# Antibody mutations against the hemocytin F5/8 type C domain

The target was the F5/8 type C domain of hemocytin from Bombyx mori.

Target sequence: CTEPLGLIGELPLENIQVSSNSEEKDYLSINGNRGWKPLYNTPGWVMFDFTGPRNITGILTKGGNDGWVTSYKVLYTSDFETFNPVIDKDGKEKIFPANFDGIVSVTNEFHPPIRARYLKVLPQKWNKNIELRIEPIGC

Starting antibody Fv, with the heavy chain (HC) and light chain (LC) each numbered sequentially: VH: QVQLVQSGAEVKKPGASVKVSCKAFGYTFTDSVIHWVRQAPGQGLEWVGWIVPKKGNTRYAQKFQGRVTMTRDTSISTAYMELSRLRSDDTAVYYCARIDYDSGLFFGSWGQGTMVTVSS VL: DIQMTQSPSSVSASVGDRVTIACQASQYIDKYVNWYQQRPGKAPQLLIYKASTLESGVPSRFSGSGSGTDFTLTINSLQPEDFATYYCQQLYYELLTFGGGTKLEIK

Every structure and binding outcome here is a prediction from a modelled interface, not a measurement.

1. LC Y93N made the modelled interface deteriorate sharply. In CDR-L3, LC Tyr93 had rested against the target's Gln17, Ser19 and Trp45, whereas the mutant could not be placed reliably. Asparagine was probably too small and polar to replace the aromatic ring. The starting design remained the running best.

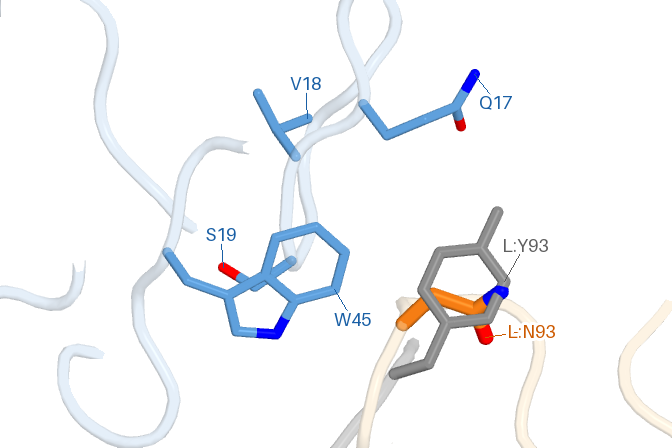
LC Y93N near target Gln17, Ser19 and Trp45, with the old side chain gray, the new one orange and target residues blue. The close-ups each come from a single predicted structure, whose polar contacts are dashed; a bond that most other predictions lack is treated as absent in the text.

2. With LC Y92G/E94D, the modelled interface deteriorated greatly, leaving no dependable pose. LC Tyr92 had lain against target Trp45 and Lys120 and hydrogen-bonded to both, while LC Glu94 had held the target loop from Ser19 to Ser22. One mutation removed a ring and the other shortened an acid, and either could have been responsible.

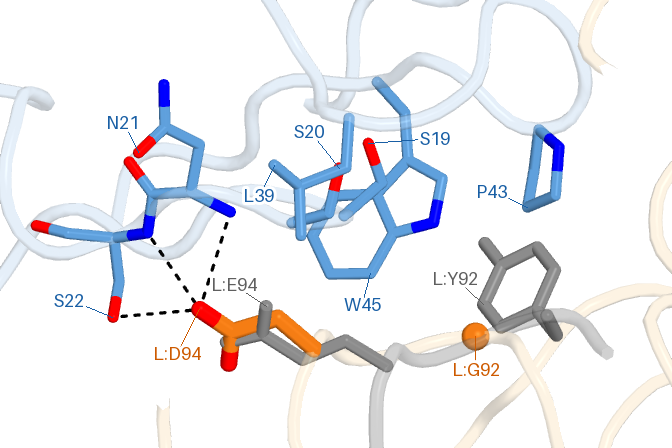
LC Y92G/E94D with target Ser19 to Ser22, Pro43 and Trp45.

3. LC E94H also brought a large deterioration. LC Glu94 had hydrogen-bonded to target Ser22 and to the backbone of Ser19 and Asn21, but histidine gave no convincing pose. A flexible carboxylate likely suited this loop's hydrogen-bond donors better than a mostly neutral ring.

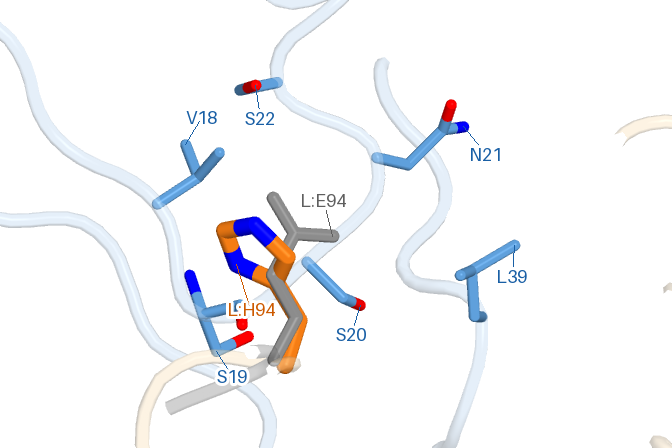
LC E94H beside target Ser19 to Ser22.

4. HC Y101L improved the modelled interface slightly and became the running best. In CDR-H3, HC Tyr101 had pressed against target Tyr40, while leucine only grazed Leu39 and Tyr40. The contacts did not explain the gain, though an aromatic ring seemed unnecessary here.

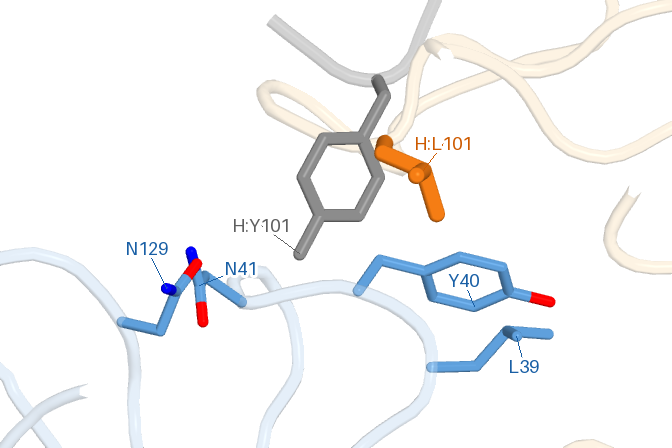
HC Y101L near target Leu39, Tyr40 and Asn41.

5. LC D30E/E94D left the modelled interface about the same and was not kept. In CDR-L1, LC Glu30 lacked the salt bridge that aspartate had made to target Lys73. LC Asp94 kept the bonds to the target backbone but lost the one to Ser22, while HC Leu101 gained a backbone bond to target Asn41. This tolerance of aspartate suggested that LC Y92G had been the larger problem in mutant 2.

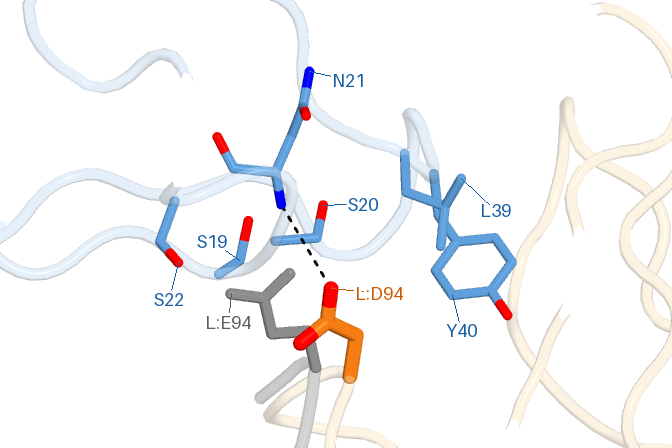
LC E94D beside target Ser19 to Ser22.

6. The modelled interface deteriorated with HC W50Y/T58Y and LC Y93P. In CDR-H2, HC Tyr50 still met target Leu39, and HC position 58 stayed at the fringe of Glu23. LC Pro93 lay against target Tyr40 and Pro43 instead of Gln17, Ser19 and Trp45, and LC Tyr92 lost its backbone bond to Trp45. Proline may have reshaped CDR-L3, although its effect was not isolated.

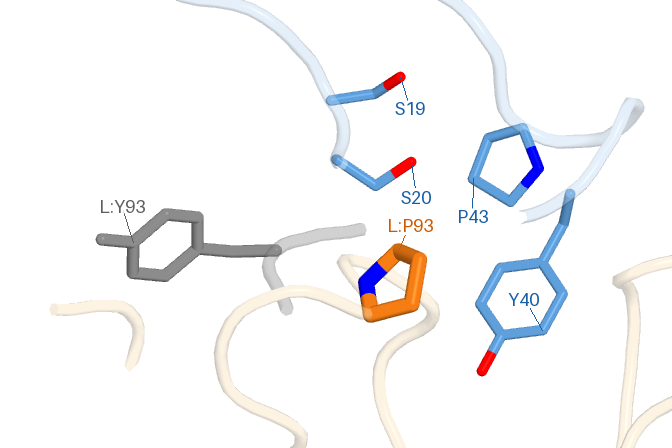
LC Y93P near target Ser19, Tyr40 and Pro43, with the old binder laid onto the new pose.

7. HC L105I with LC L91G/Y92F also made the modelled interface deteriorate. In CDR-H3, HC Ile105 exchanged target Thr42 for Tyr40 and Pro43, while LC position 91 remained marginal. LC Phe92 kept its contacts with target Trp45 but had no hydroxyl to bond to Lys120. Nearby, LC Tyr93 lost touch with target Gln17 and Ser19.

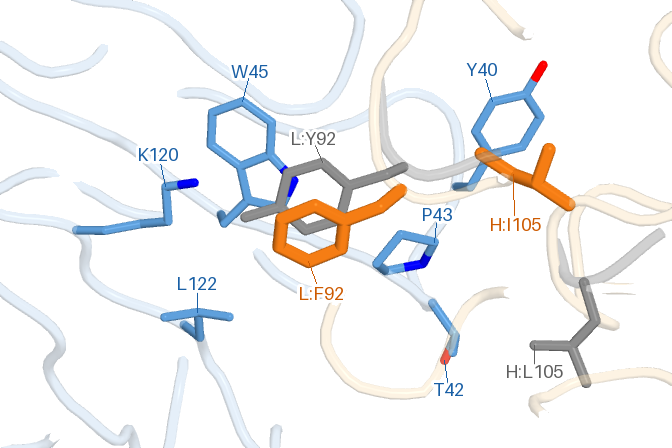
HC L105I and LC Y92F with target Tyr40, Pro43, Trp45 and Lys120.

8. LC L91S/Y93N/E94D caused a steep deterioration, and the antibody had no trustworthy placement. LC Leu91 had only brushed target Pro43, and LC Asp94 had been tolerated in mutant 5. The likeliest cause was losing the LC Tyr93 ring from target Gln17, Ser19 and Trp45, which had been damaging by itself.

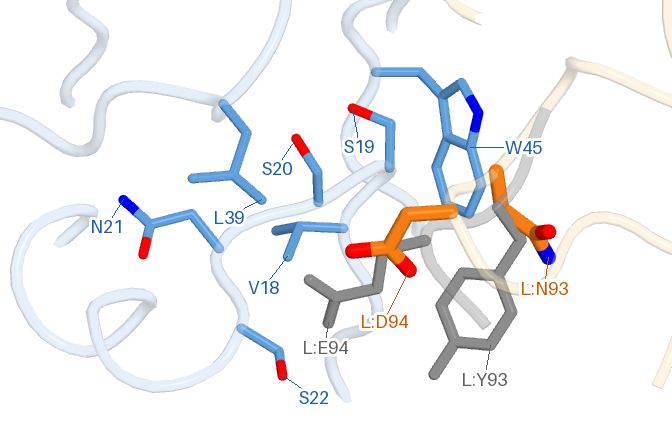
LC Y93N/E94D near target Ser19 to Ser22 and Trp45.

9. HC L105I with LC L91G improved the modelled interface, and both joined HC Y101L in the running best. HC Ile105 again traded target Thr42 for Tyr40 and Pro43, plausibly better partners for a hydrophobic side chain. LC Gly91 hardly reached Pro43, and LC Glu94 lost its bond to target Ser22. This mutant differed from mutant 7 only in retaining LC Tyr92, which implied that the hydroxyl mattered, probably through its bond to target Lys120.

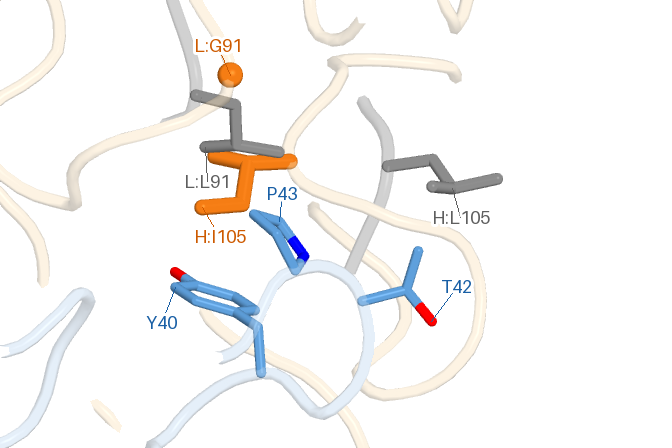
HC L105I and LC L91G with target Tyr40, Thr42 and Pro43.

10. With HC L101F/I105F and LC E94N, the modelled interface deteriorated severely and no reliable pose emerged. In the running best, HC Leu101 and Ile105 both leaned on target Tyr40. The phenylalanines may have crowded that ring, or neutral LC Asn94 may have suited the target's Ser19 to Asn21 stretch poorly.

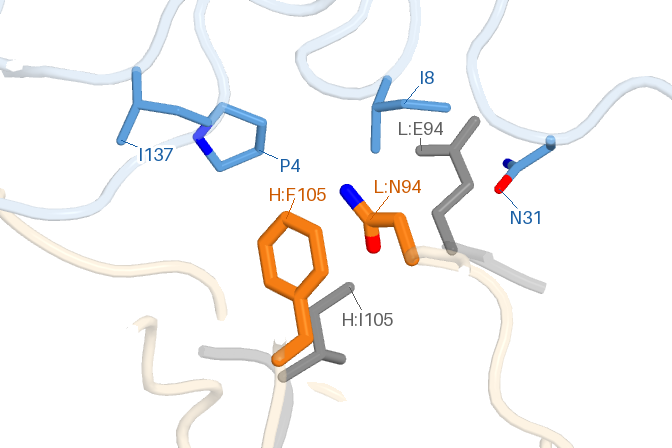
HC I105F and LC E94N with target Pro4, Ile8, Asn31 and Ile137, the old binder laid onto the new pose.

11. HC I99L/L101V with LC D30W produced a large deterioration. LC Trp30 replaced the salt bridge to target Lys73 with contacts to Leu75, Phe83 and Lys120. HC Leu99 stayed against target Tyr40, but HC Val101 shifted to Leu39 and Asn41. Tyr40 also lost its contacts with HC Val33 and Ile105 and its hydrogen bond to HC His35. The new contacts apparently could not make up for these losses.

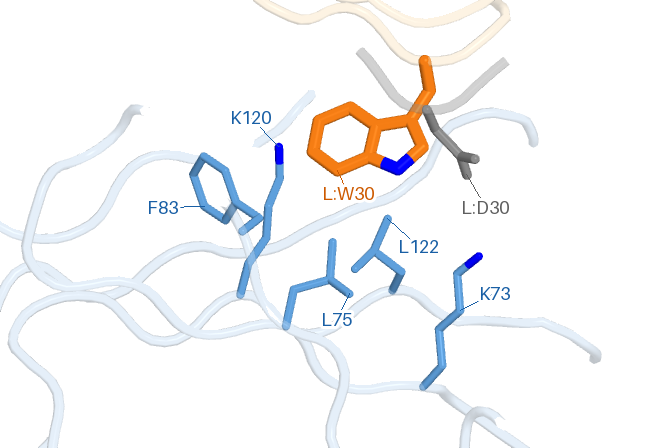
LC D30W among target Lys73, Leu75, Phe83 and Lys120.

12. After LC Y32W, the modelled interface was essentially unchanged, so the running best stood. Tryptophan covered target Thr42 and Pro43 just as this CDR-L1 tyrosine had. The site seemed to accept a larger ring without rewarding it.

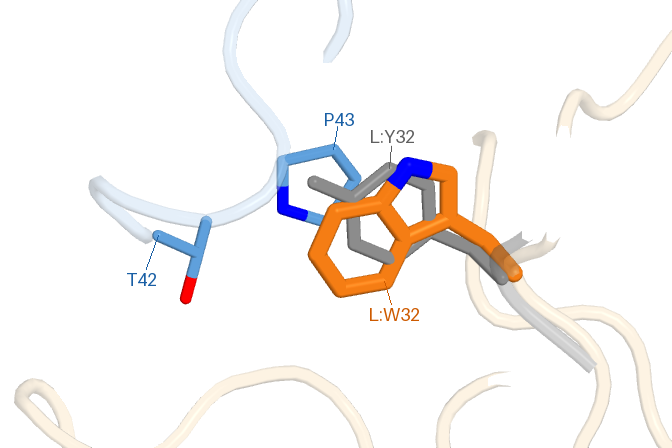
LC Y32W against target Thr42 and Pro43.

13. HC K55H with LC E94T made the modelled interface deteriorate greatly, with no credible pose. In the running best, HC Lys55 of CDR-H2 only skimmed target Glu24, whereas LC Glu94 bonded to the backbone of Ser19 and Asn21. Short, uncharged threonine was therefore the stronger suspect, though neither mutation was tested alone.

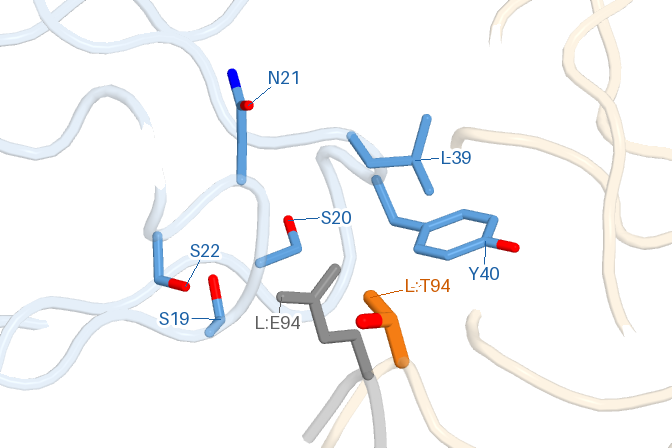
LC E94T beside target Ser19 to Ser22.

14. The modelled interface deteriorated under HC F107I and LC Y32F/G91A. HC position 107 in CDR-H3 had no stable target contact before or after. LC Phe32 still covered target Thr42 and Pro43, and LC Ala91 stayed peripheral. These contacts offered little explanation, but LC Asp30 lost its salt bridge to target Lys73, perhaps through a small loop shift.

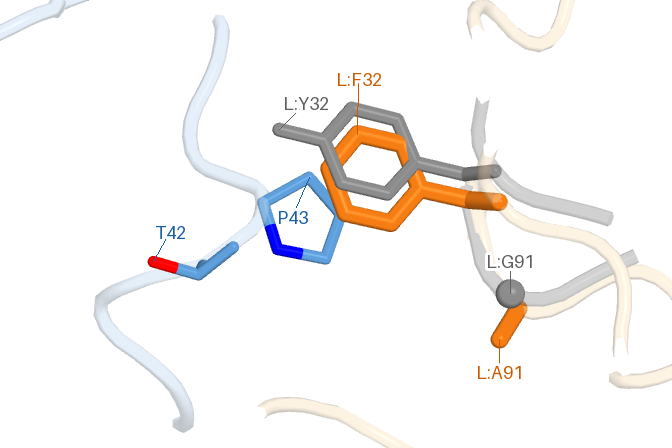
LC Y32F/G91A with target Thr42 and Pro43.

15. HC L101Y with LC Y92G/E94D led to a sharp deterioration and left the pose uncertain. It reversed the slightly helpful leucine mutation beside target Tyr40 and repeated the pair from mutant 2. Glycine offered neither a ring for target Trp45 nor a hydroxyl for Lys120, and it may also have loosened CDR-L3.

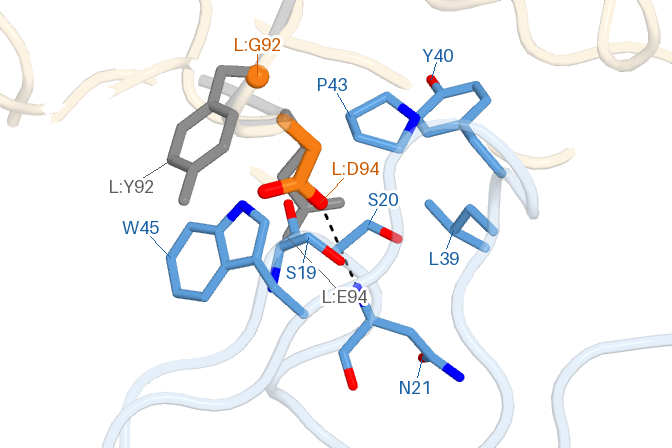
LC Y92G/E94D near target Ser19 to Asn21, Pro43 and Trp45.

16. LC D30E/K50Q/G91V improved the modelled interface slightly, and all three mutations entered the running best. This time LC Glu30 preserved the salt bridge to target Lys73. LC Gln50 in CDR-L2 and LC Val91 made only glancing contact with target Thr42 and Pro43, respectively. HC Phe106 took over target Tyr40 and Pro43 from HC Ile105, and LC Glu94 regained its bond to Ser22. No single mutation could be credited.

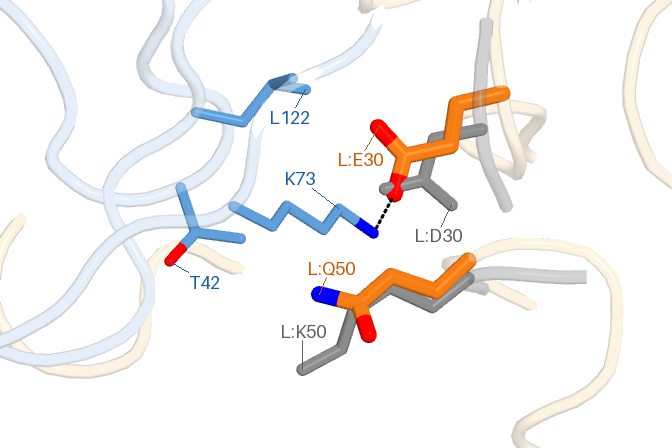
LC D30E/K50Q with target Thr42, Lys73 and Leu122.

17. HC V33L made no appreciable difference to the modelled interface and was not carried forward. The longer CDR-H1 side chain reached target Leu39 as well as Tyr40, but HC Ile99 and Leu101 lost contact with Tyr40. The gain and the losses may have cancelled.

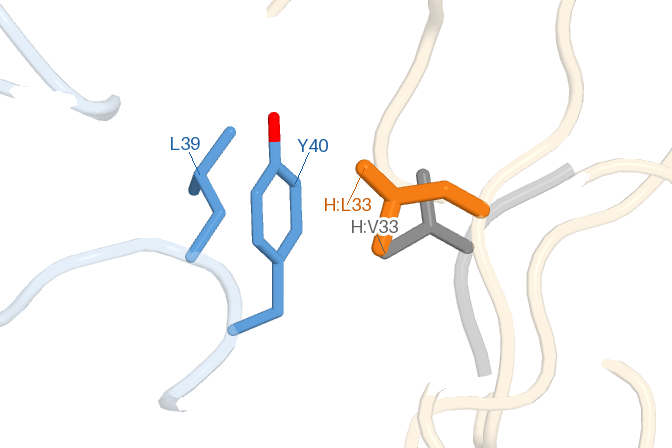
HC V33L beside target Leu39 and Tyr40.

18. With LC E30D/V91W/Y92F, the modelled interface deteriorated steeply, and the antibody could not be positioned with confidence. LC Asp30 had bridged to target Lys73 in earlier designs, making it an unlikely cause. More plausibly, LC Trp91 was too bulky beside target Pro43, compounding the loss of the LC Tyr92 hydroxyl that had bonded to Lys120.

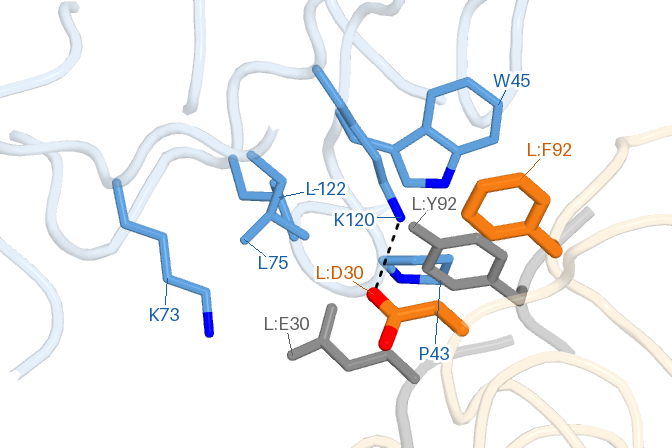
LC E30D/Y92F with target Trp45, Lys73 and Lys120.

19. LC E30V/Y92M/Y93N also gave a large deterioration. LC Val30 had no charge to pair with target Lys73. LC Met92 kept the backbone bond to target Trp45 but lost the hydrogen bond to Lys120, and LC Asn93 scarcely met Ser19 and Trp45. LC Glu94 also lost target Ser20 and Ser22, so the damage appeared spread across the light chain's contacts.

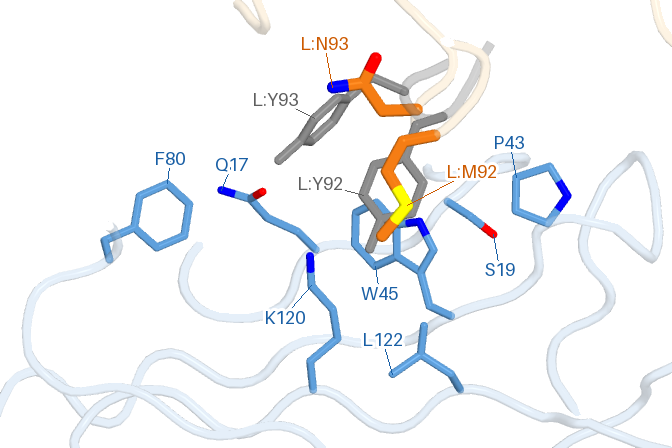
LC Y92M/Y93N near target Gln17, Ser19, Trp45 and Lys120.

The overall best was mutant 16, which carried HC Y101L/L105I and LC D30E/K50Q/L91V relative to the start. Its modelled interface was greatly improved over the starting one and was predicted with moderate confidence.

Final sequence: VH: QVQLVQSGAEVKKPGASVKVSCKAFGYTFTDSVIHWVRQAPGQGLEWVGWIVPKKGNTRYAQKFQGRVTMTRDTSISTAYMELSRLRSDDTAVYYCARIDLDSGIFFGSWGQGTMVTVSS VL: DIQMTQSPSSVSASVGDRVTIACQASQYIEKYVNWYQQRPGKAPQLLIYQASTLESGVPSRFSGSGSGTDFTLTINSLQPEDFATYYCQQVYYELLTFGGGTKLEIK

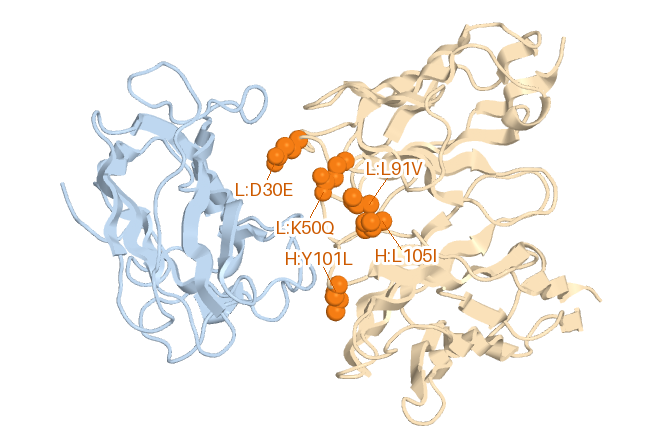
The final complex, with the target pale blue, the binder pale orange and side chains that differ from the start as orange spheres.

For this target, the predictions favored keeping the core of CDR-L3 intact. That meant tyrosine at LC 92, with its ring on target Trp45 and its hydroxyl available to Lys120, and tyrosine at LC 93 against Gln17 and Trp45. It also meant an acid at LC 94 for the target's Ser19 to Ser22 loop, with glutamate the safer choice. In CDR-L1, the better designs paired an acid at LC 30 with target Lys73 and laid tyrosine or tryptophan at LC 32 over Thr42 and Pro43.

On the heavy chain, the predictions favored a hydrophobic cradle for target Tyr40. In the final design it comprised HC Val33, Ile99, Leu101 and Phe106, with a hydrogen bond from HC His35 and with HC Trp50 against neighboring Leu39. The improving mutants all included aliphatic or glycine replacements near target Tyr40 and Pro43, at HC 101, HC 105 or LC 91.

The clearest changes to avoid were asparagine at LC 93, histidine at LC 94 and loss of the hydroxyl at LC 92. The predictions also disfavored uncharged residues at LC 30, other neutral residues at LC 94, proline at LC 93 and large rings at LC 91 or HC 105, although these were seen only alongside other mutations.